The target was a bacterial adenylosuccinate synthetase, with this sequence: MWFYAVVARYSAMIGGIDRWALMKMDVLDGFETIKVCVAYECDGERIDSVPASISKFARCKPVYEEFKGWNCSTREATSFEELPVQAQKYVRWIEELTRVPVSILSVGPNRTHTIVLDV

The starting design was a 69-residue minibinder: MKIREEKRKDITVEMLIDGDEIKQVIIRKEDPSGKKHPILVNVVDPTEKEIEEMVDEAEFLFEILIKAQ

Predicted structure:
């Protein structure tokens, strides 16, 4: 389980966040599929938000969509366009799901692994 | 699932937890103007040590985000 879009969108909304940085994108390089939480099922009902009640959220179960991974190293990429096409699509899908653009990402632990999209 | 936050000076580490497993990490830094800058971190059930390493690695990205203001 690698991305919980409902929580990320909630965190962006309450924090007044207008852009993401994505760190450790290379962690995803080896996964055949990436599971993305796009909703919760709570008390028999599908919801697309984080409930305000702590006890209700504790009862919620994630609803996942699967995303086909890229099965190759991203660490050599120095620009967004050099990323595998599936990795590019994944970044754009994060933007769609969270309603917040991605401005920077990293594909490794070194400062040289930083890719700037828009700052 | 539950959300837990830990504060370390001007950095907040937000963890999404299911049972005993950390499923997602968001690191936020507040700049001098009060604006918060988020980093989504791709994780597979990180340890406390791995979280500390992420926070250290995140500092460079925060420098870029804040300076771009």
């Amino acid at each position: 389980m690698w991305f919980y879009a409902v929580v990320a969108r909630y965190s962006a909304m309450i924090g007044g966040i207008d852009r993401w940085a994505l760190m450790k994108m290379d962690v995803l390089d080896g996964f055949e599929t990436i599971k993305v939480c796009v909703a919760y099922e709570c008390d028999g009902e599908r919801i697309d938000s984080v409930p305000a009640s702590i006890s209700k959220f504790a009862r919620c179960k994630p609803v996942y969509e699967e995303f086909k991974g890229w099965n190759c190293s991203t660490r050599e990429a120095t620009s967004f366009e050099e990323l595998p096409v599936q990795a590019q699509k994944y970044v754009r899908w994060i933007e769609e799901l969270t309603r917040v653009p991605v401005s920077i990402l990293s594909v490794g632990p070194n400062r040289t692994h930083t890719i700037v999209l828009d700052v | 699932m539950k959300i837990r936050e830990e504060k370390r000076k001007d950095i907040t580490v937000e963890m999404l937890i299911d049972g005993d497993e950390i499923k997602q990490v968001i690191i936020r830094k507040e700049d001098p103007s009060g604006k918060k800058h988020p980093i989504l971190v791709n994780v597979v059930d990180p340890t406390e040590k791995e979280i500390e390493e992420m926070v250290d690695e995140a500092e460079f990205l925060f420098e870029i985000l804040i300076k771009a203001q």

The site centred on a target strand running from Asp18 to Met23. The binder's fourth strand paired with it, the earlier strands reached toward the target's Tyr4 and Phe57, and the binder's helix lay over the target's Met23 and Ile104. Every structure here was computed, and every gain, loss or tie was an estimate rather than a measurement.

Each variant was built on the incumbent, the best design so far, and its mutations were kept only if it came out ahead. Throughout, the mutated residues are the binder's, and the residues they touch are the target's.

We began with methionine in place of Glu14, glutamate in place of Val41 and glycine in place of Ala58. Glu14 had hydrogen-bonded to Ser11, Val41 had rested against Met23 and Lys24, and Ala58 had grazed Met23. These mutations left a weaker predicted binder. Glu41 formed a salt bridge with Lys24, but Met14 could only lean on Ser11, and the binder's Asn42 lost its hydrogen bonds to the Met23 backbone. The new charge pair may not have repaid those losses.

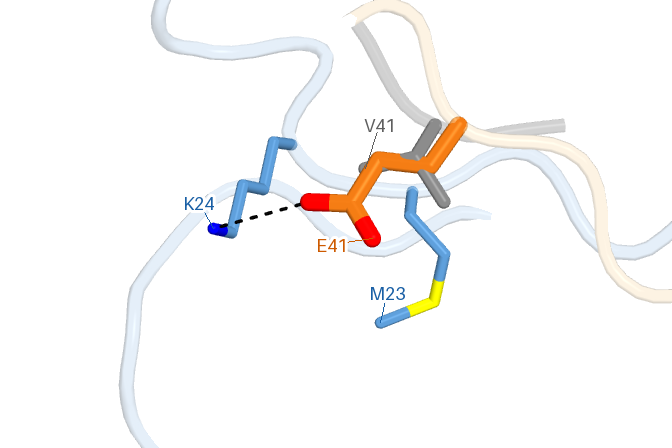
Glutamate in place of Val41 beside the target's Met23 and Lys24, with the old side chain gray, the new one orange and target residues blue. Throughout, dashed lines are the polar contacts of just the one model drawn; the description keeps to bonds found in a majority of the models.

Next came methionine in place of each of Leu40, Phe60 and Leu61. Leu40 had nestled among Phe3, Trp20 and Leu22, while on the helix Phe60 had met Arg111 and Thr114, and Leu61 had met Met23. Against the target, this made for a worse binder in the prediction. Met40 and Met61 actually reached more residues, though Met60 let go of Thr114. The contacts offered no clear explanation; perhaps three flexible chains were costly to hold still.

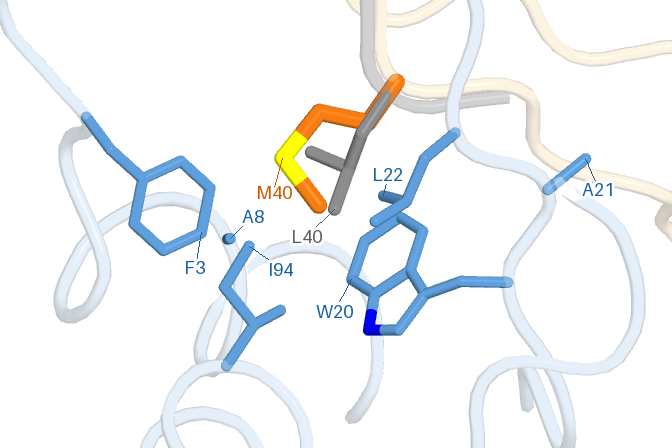
Methionine in place of Leu40, with the target's Phe3, Ala8, Trp20 and Leu22.

Farther along the helix, we had leucine in place of Ile64 and methionine in place of Leu65. Both old residues had touched Ile104, and Leu65 had also lain against Arg19. The modelled interface was likely better than the incumbent's, and both mutations were carried forward. Both new residues retained Ile104, and Met65 exchanged its packing against Arg19 for Ala21. The pair plausibly fitted this nonpolar patch more comfortably, and leucine generally suits a helix better than isoleucine does.

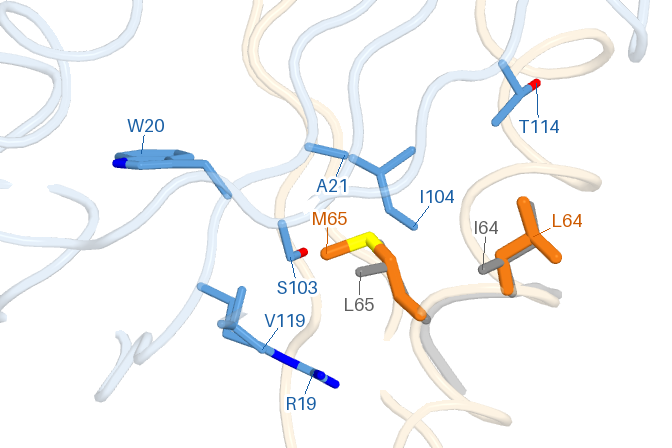
Leucine in place of Ile64 and methionine in place of Leu65, near the target's Arg19, Ala21 and Ile104.

On the pairing strand came phenylalanine in place of His37 and glycine in place of Pro38. His37 had only brushed Arg19. Pro38 had sat against Ile17, Arg19 and Trp20, with a backbone hydrogen bond to Ala21. The two mutations left the binder stronger by prediction, and this became the incumbent. Phe37 settled against Arg19, Gly38 bonded to the backbones of both Arg19 and Ala21, and the binder's Lys36 paired with the Asp18 backbone. Proline lacks an amide hydrogen, so removing it probably let the strands zip further, although the phenylalanine may have helped too.

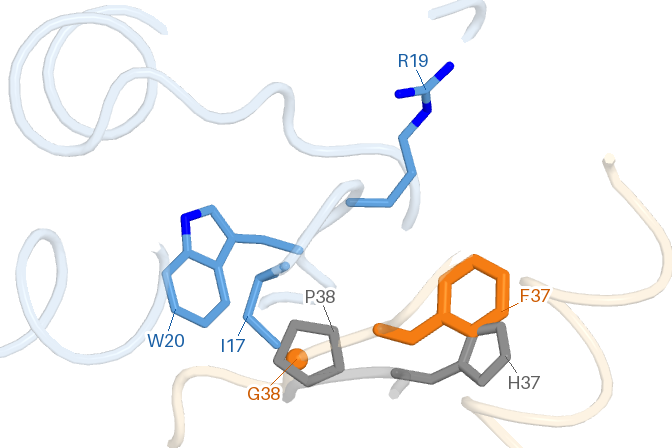
Phenylalanine in place of His37 and glycine in place of Pro38, with the target's Ile17, Arg19 and Trp20.

Then we had leucine in place of Ile27, glutamate in place of Val44 and, again, glycine in place of Ala58. Ile27 had made no lasting contact, the loop residue Val44 had skimmed Met1, Val27 and Phe31, and Ala58 had grazed Met23. This made for a better computed binder against the target, so all three stayed. Glu44 now lay against the target's Met1 and Trp2, while Leu27 and Gly58 hardly reached Met23. The loop contact was a plausible contributor, but no mutation was tested alone.

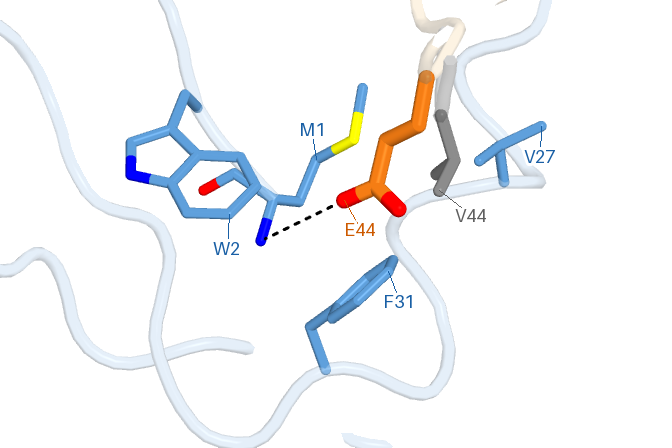
Glutamate in place of Val44, with the target's Met1, Trp2, Val27 and Phe31.

On the third strand, the variant carried leucine in place of Lys23 and isoleucine in place of Arg28, which had touched Tyr4 and Ile17 respectively. Its predicted interface was about equal to that of the incumbent, which stayed. Each new side chain kept the same partner, while the binder's Lys36 lost some contacts. The carbon stems of lysine and arginine may already have supplied what these nonpolar contacts needed.

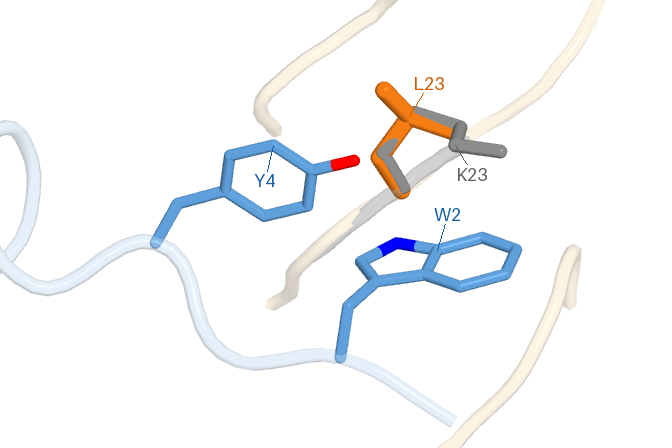
Leucine in place of Lys23, near the target's Trp2 and Tyr4.

Next were isoleucine in place of Gln24 and serine in place of Lys36. Gln24 had lain against Phe3 and Tyr4 and hydrogen-bonded to the Tyr4 backbone; Lys36 had covered Gly16 and Ile17 and bonded to Asp18. The pair left us with a binder expected to be weaker. Ile24 kept the packing, but its side chain could not hydrogen-bond. Ser36 kept the Asp18 bonds and added one to the Gly15 backbone, yet no longer covered Gly16 or Ile17. Either loss could have mattered.

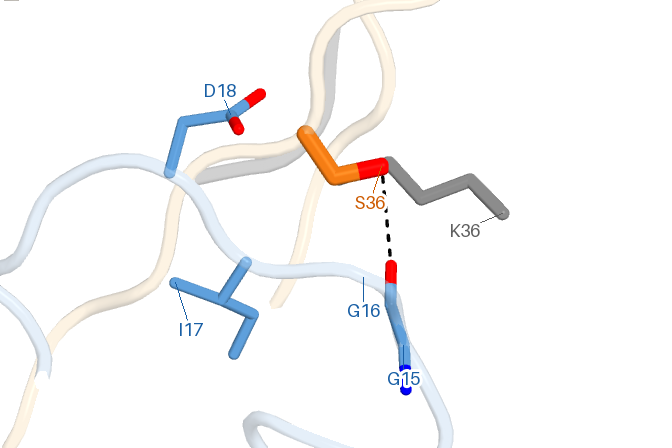
Serine in place of Lys36, beside the target's Gly15 through Asp18.

Another variant combined phenylalanine in place of Val41, tryptophan in place of Val43 and aspartate in place of Glu57. Val41 and Glu57 had both touched Met23, Glu57 had also hydrogen-bonded to Ser106, and Val43 had just skirted Met1. Against the target, the prediction was for a worse binder. The rings found no new partners, and Asp57 lost both Met23 and Ser106, only grazing Arg111. Aspartate, one carbon shorter, probably could not span the gap.

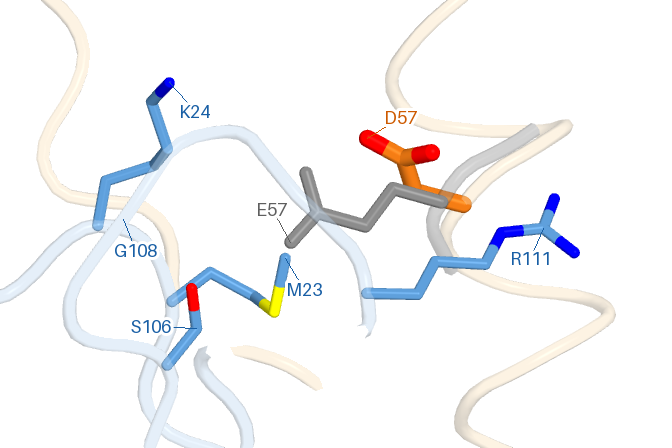
Aspartate in place of Glu57, with the target's Met23, Ser106 and Arg111.

We then had glutamate in place of Val43, with its faint contact to Met1, and histidine in place of Met54, which had rested on Met23. The computed interface was likely on a par with the incumbent's, so neither was kept. Both new residues touched Lys24, and His54 retained Met23. Lysine is flexible, and simply touching it may have been worth little.

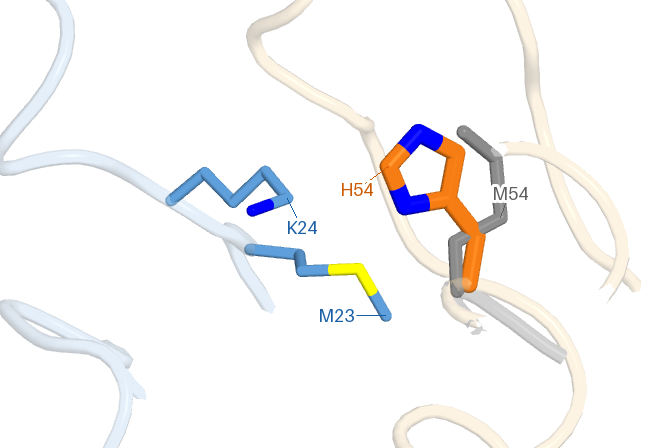
Histidine in place of Met54, beside the target's Met23 and Lys24.

Then came tyrosine in place of Phe37, the partner of Arg19, and arginine in place of Glu57, the partner of Met23 and Ser106. These left a binder predicted to be about equally good, and the incumbent held. Tyr37 stayed against Arg19. Arg57 kept Met23 and hydrogen-bonded to the Gly108 backbone, despite nearing the positive Lys24. Reach seemed to matter more than charge at position 57.

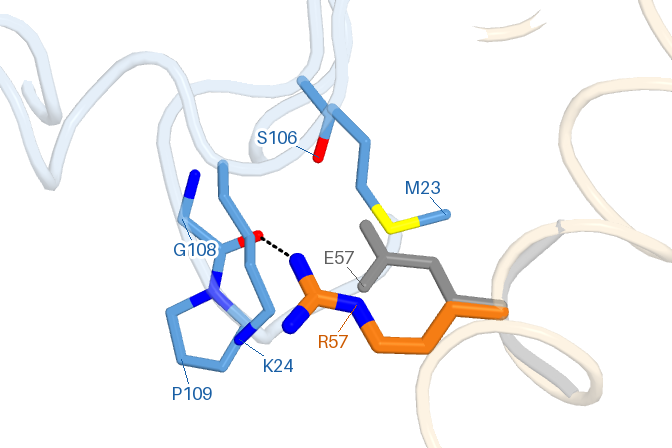
Arginine in place of Glu57, with the target's Met23, Lys24, Ser106 and Gly108.

The following variant had glycine in place of Gln24 and isoleucine in place of Gly38. Gln24 had engaged Phe3 and Tyr4, and Gly38 had paired with the backbones of Arg19 and Ala21. Against the target, this made for a far worse modelled binder. Gly24 had no stable contact. Ile38 touched Ser11, Ile17 and Trp20 but lost the bond to Arg19, and the binder's Ile26 and Arg28 lost their packing. Bulk at position 38 may have wedged the chains apart, compounding the loss of the glutamine.

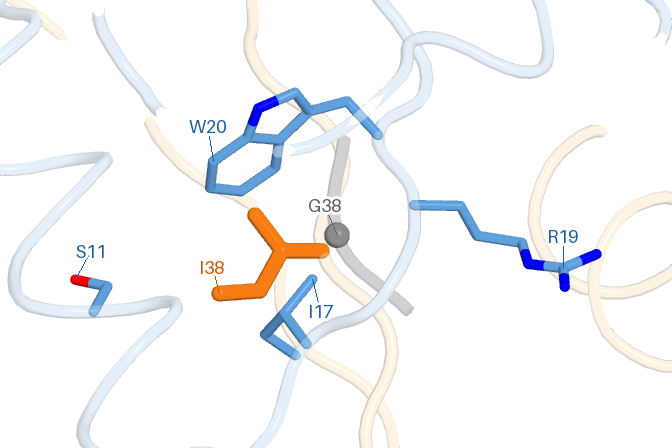
Isoleucine in place of Gly38, with the target's Ser11, Ile17, Arg19 and Trp20.

Next we had tyrosine in place of Lys35, which had scarcely reached Asp18, and histidine in place of Met65, which had covered Ala21 and Ile104. The predicted interface was likely worse than the incumbent's. Tyr35 found no steady partner, and His65 turned to Arg19, while the binder's Phe37 picked up Trp20, Ala21 and Ile104. A polar ring probably suited that nonpolar patch less well than methionine had.

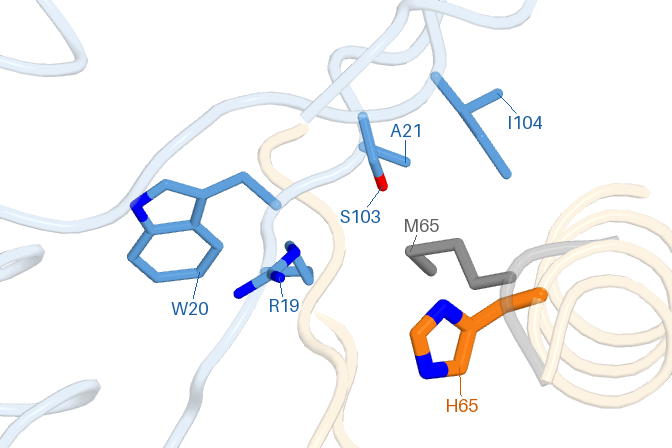
Histidine in place of Met65, near the target's Arg19, Ala21 and Ile104.

Then came arginine in place of both Met1 and Lys36, with glutamine in place of Leu64. The binder's Met1 had sat among Tyr4, Tyr40, Phe57 and Pro62, Lys36 along Gly16 to Asp18, and Leu64 against Ile104. This left predicted binding about as strong as before, and nothing was kept. Arg1 gave up Tyr4 and Pro62 but hydrogen-bonded to the backbones of Phe57 and Cys60. Arg36 added a bond to Gly15, and Gln64 retained Ile104. New hydrogen bonds may have offset the lost packing.

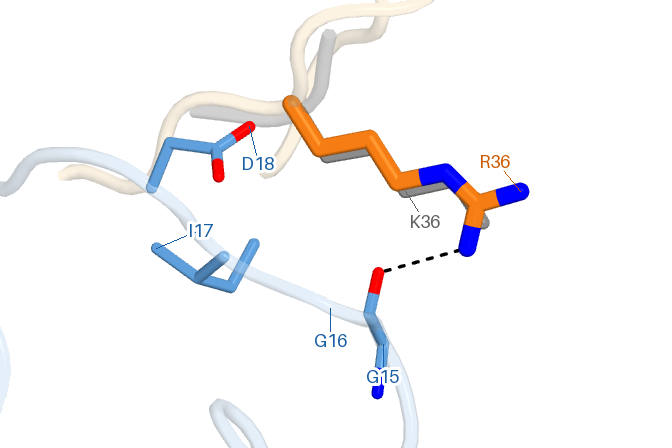
Arginine in place of Lys36, beside the target's Gly15 through Asp18.

We also had glutamate in place of Lys36, along that same loop, and arginine in place of Phe60, which had lain against Arg111. These made for an essentially unchanged computed binder, so the incumbent remained. Glu36 kept Ile17 and the backbone pairing with Asp18, while Arg60 kept Arg111 and hydrogen-bonded to Thr114. Charge did not appear decisive at either position.

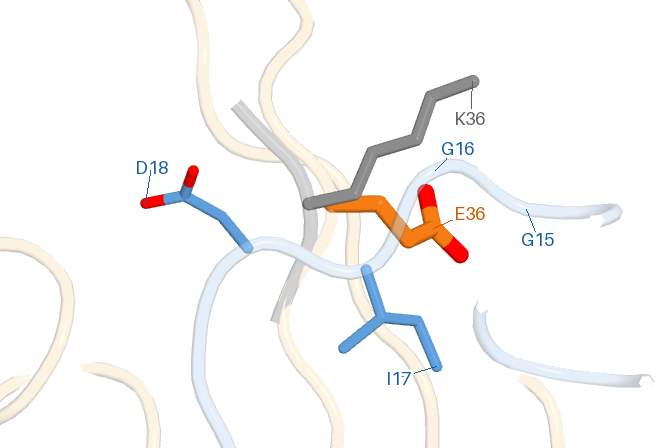
Glutamate in place of Lys36, with the target's Gly15, Ile17 and Asp18.

Next were methionine in place of Lys36, again beside Gly16 to Asp18, and aspartate in place of Glu44, which had touched Met1 and Trp2. The modelled interface was likely equal to the incumbent's, and neither mutation was adopted. Met36 retained Ile17 and the Asp18 pairing, and Asp44 retained only Trp2. The contacts they shed were apparently dispensable.

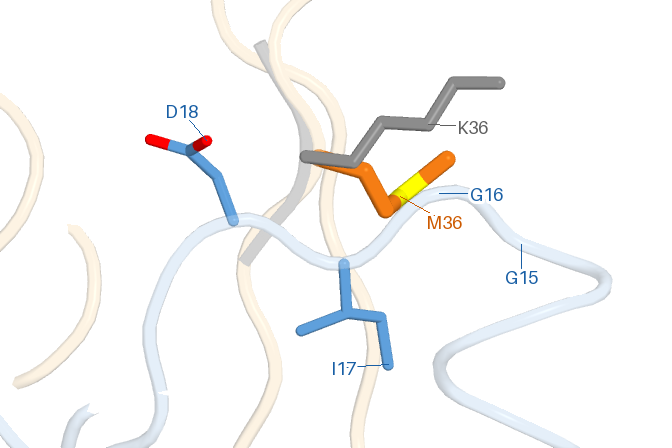
Methionine in place of Lys36, near the target's Gly16, Ile17 and Asp18.

Then we had arginine in place of Lys2, which had brushed Phe57, and valine in place of Leu40, which had sat among Phe3, Trp20 and Leu22. These left an about equally good binder by prediction, so the incumbent stood. Arg2 remained peripheral. Val40 kept all three neighbours and the backbone bonds to Ala21 and Met23, suggesting that a smaller branched side chain was enough.

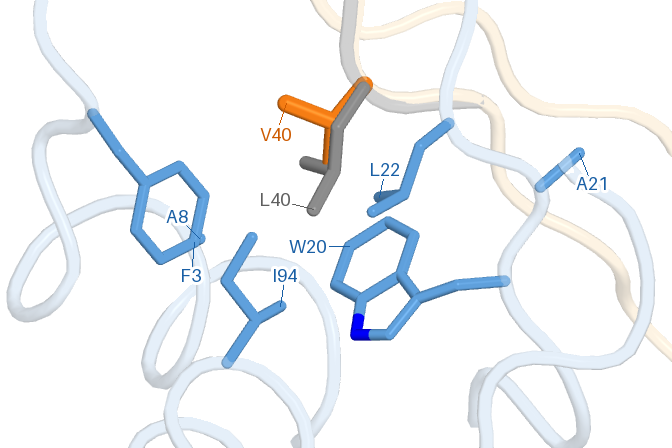
Valine in place of Leu40, with the target's Phe3, Trp20, Ala21 and Leu22.

The best design overall was therefore the fifth variant, carrying Leu27, Phe37, Gly38, Glu44, Gly58, Leu64 and Met65. It was predicted to be far better than the start, with a confidently modelled interface, and its sequence was: MKIREEKRKDITVEMLIDGDEIKQVILRKEDPSGKKFGILVNVEDPTEKEIEEMVDEGEFLFELMIKAQ

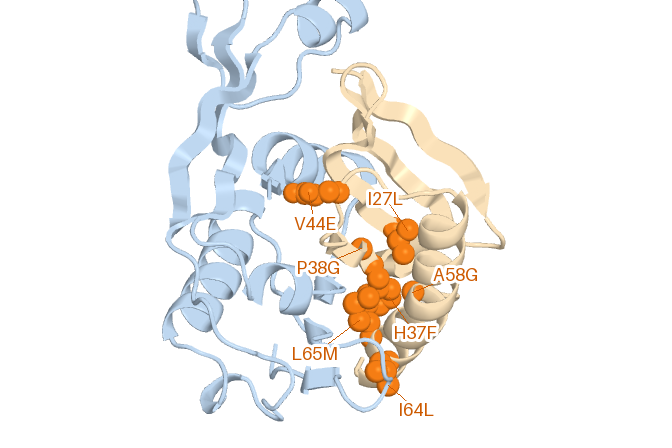
The whole final complex, with the target pale blue, the binder pale orange and side chains that differ from the start as orange spheres.

So what did this target want? The predictions favored backbone pairing from binder positions 36, 38, 40 and 42 to the target's Asp18 through Met23. Along that strand, they favored a side chain long enough to reach Ile17 at 36, whatever its charge, an aromatic ring at 37, glycine at 38, and leucine or valine at 40. Around it, they favored glutamine at binder position 24 for the Tyr4 backbone, a long side chain at 57 reaching Met23, and methionine at 65 over Ala21 and Ile104, with leucine or glutamine beside it at 64. The binder's Leu16 and Ile39, never varied, supplied further nonpolar packing.

The choices to avoid, as far as mutations made together could show, were proline or a bulky residue at 38, removing the glutamine at 24, shortening 57 and putting histidine at 65. Additional side-chain contacts alone were no guarantee of a better prediction, especially when they came at the expense of hydrogen bonds to the target's backbone.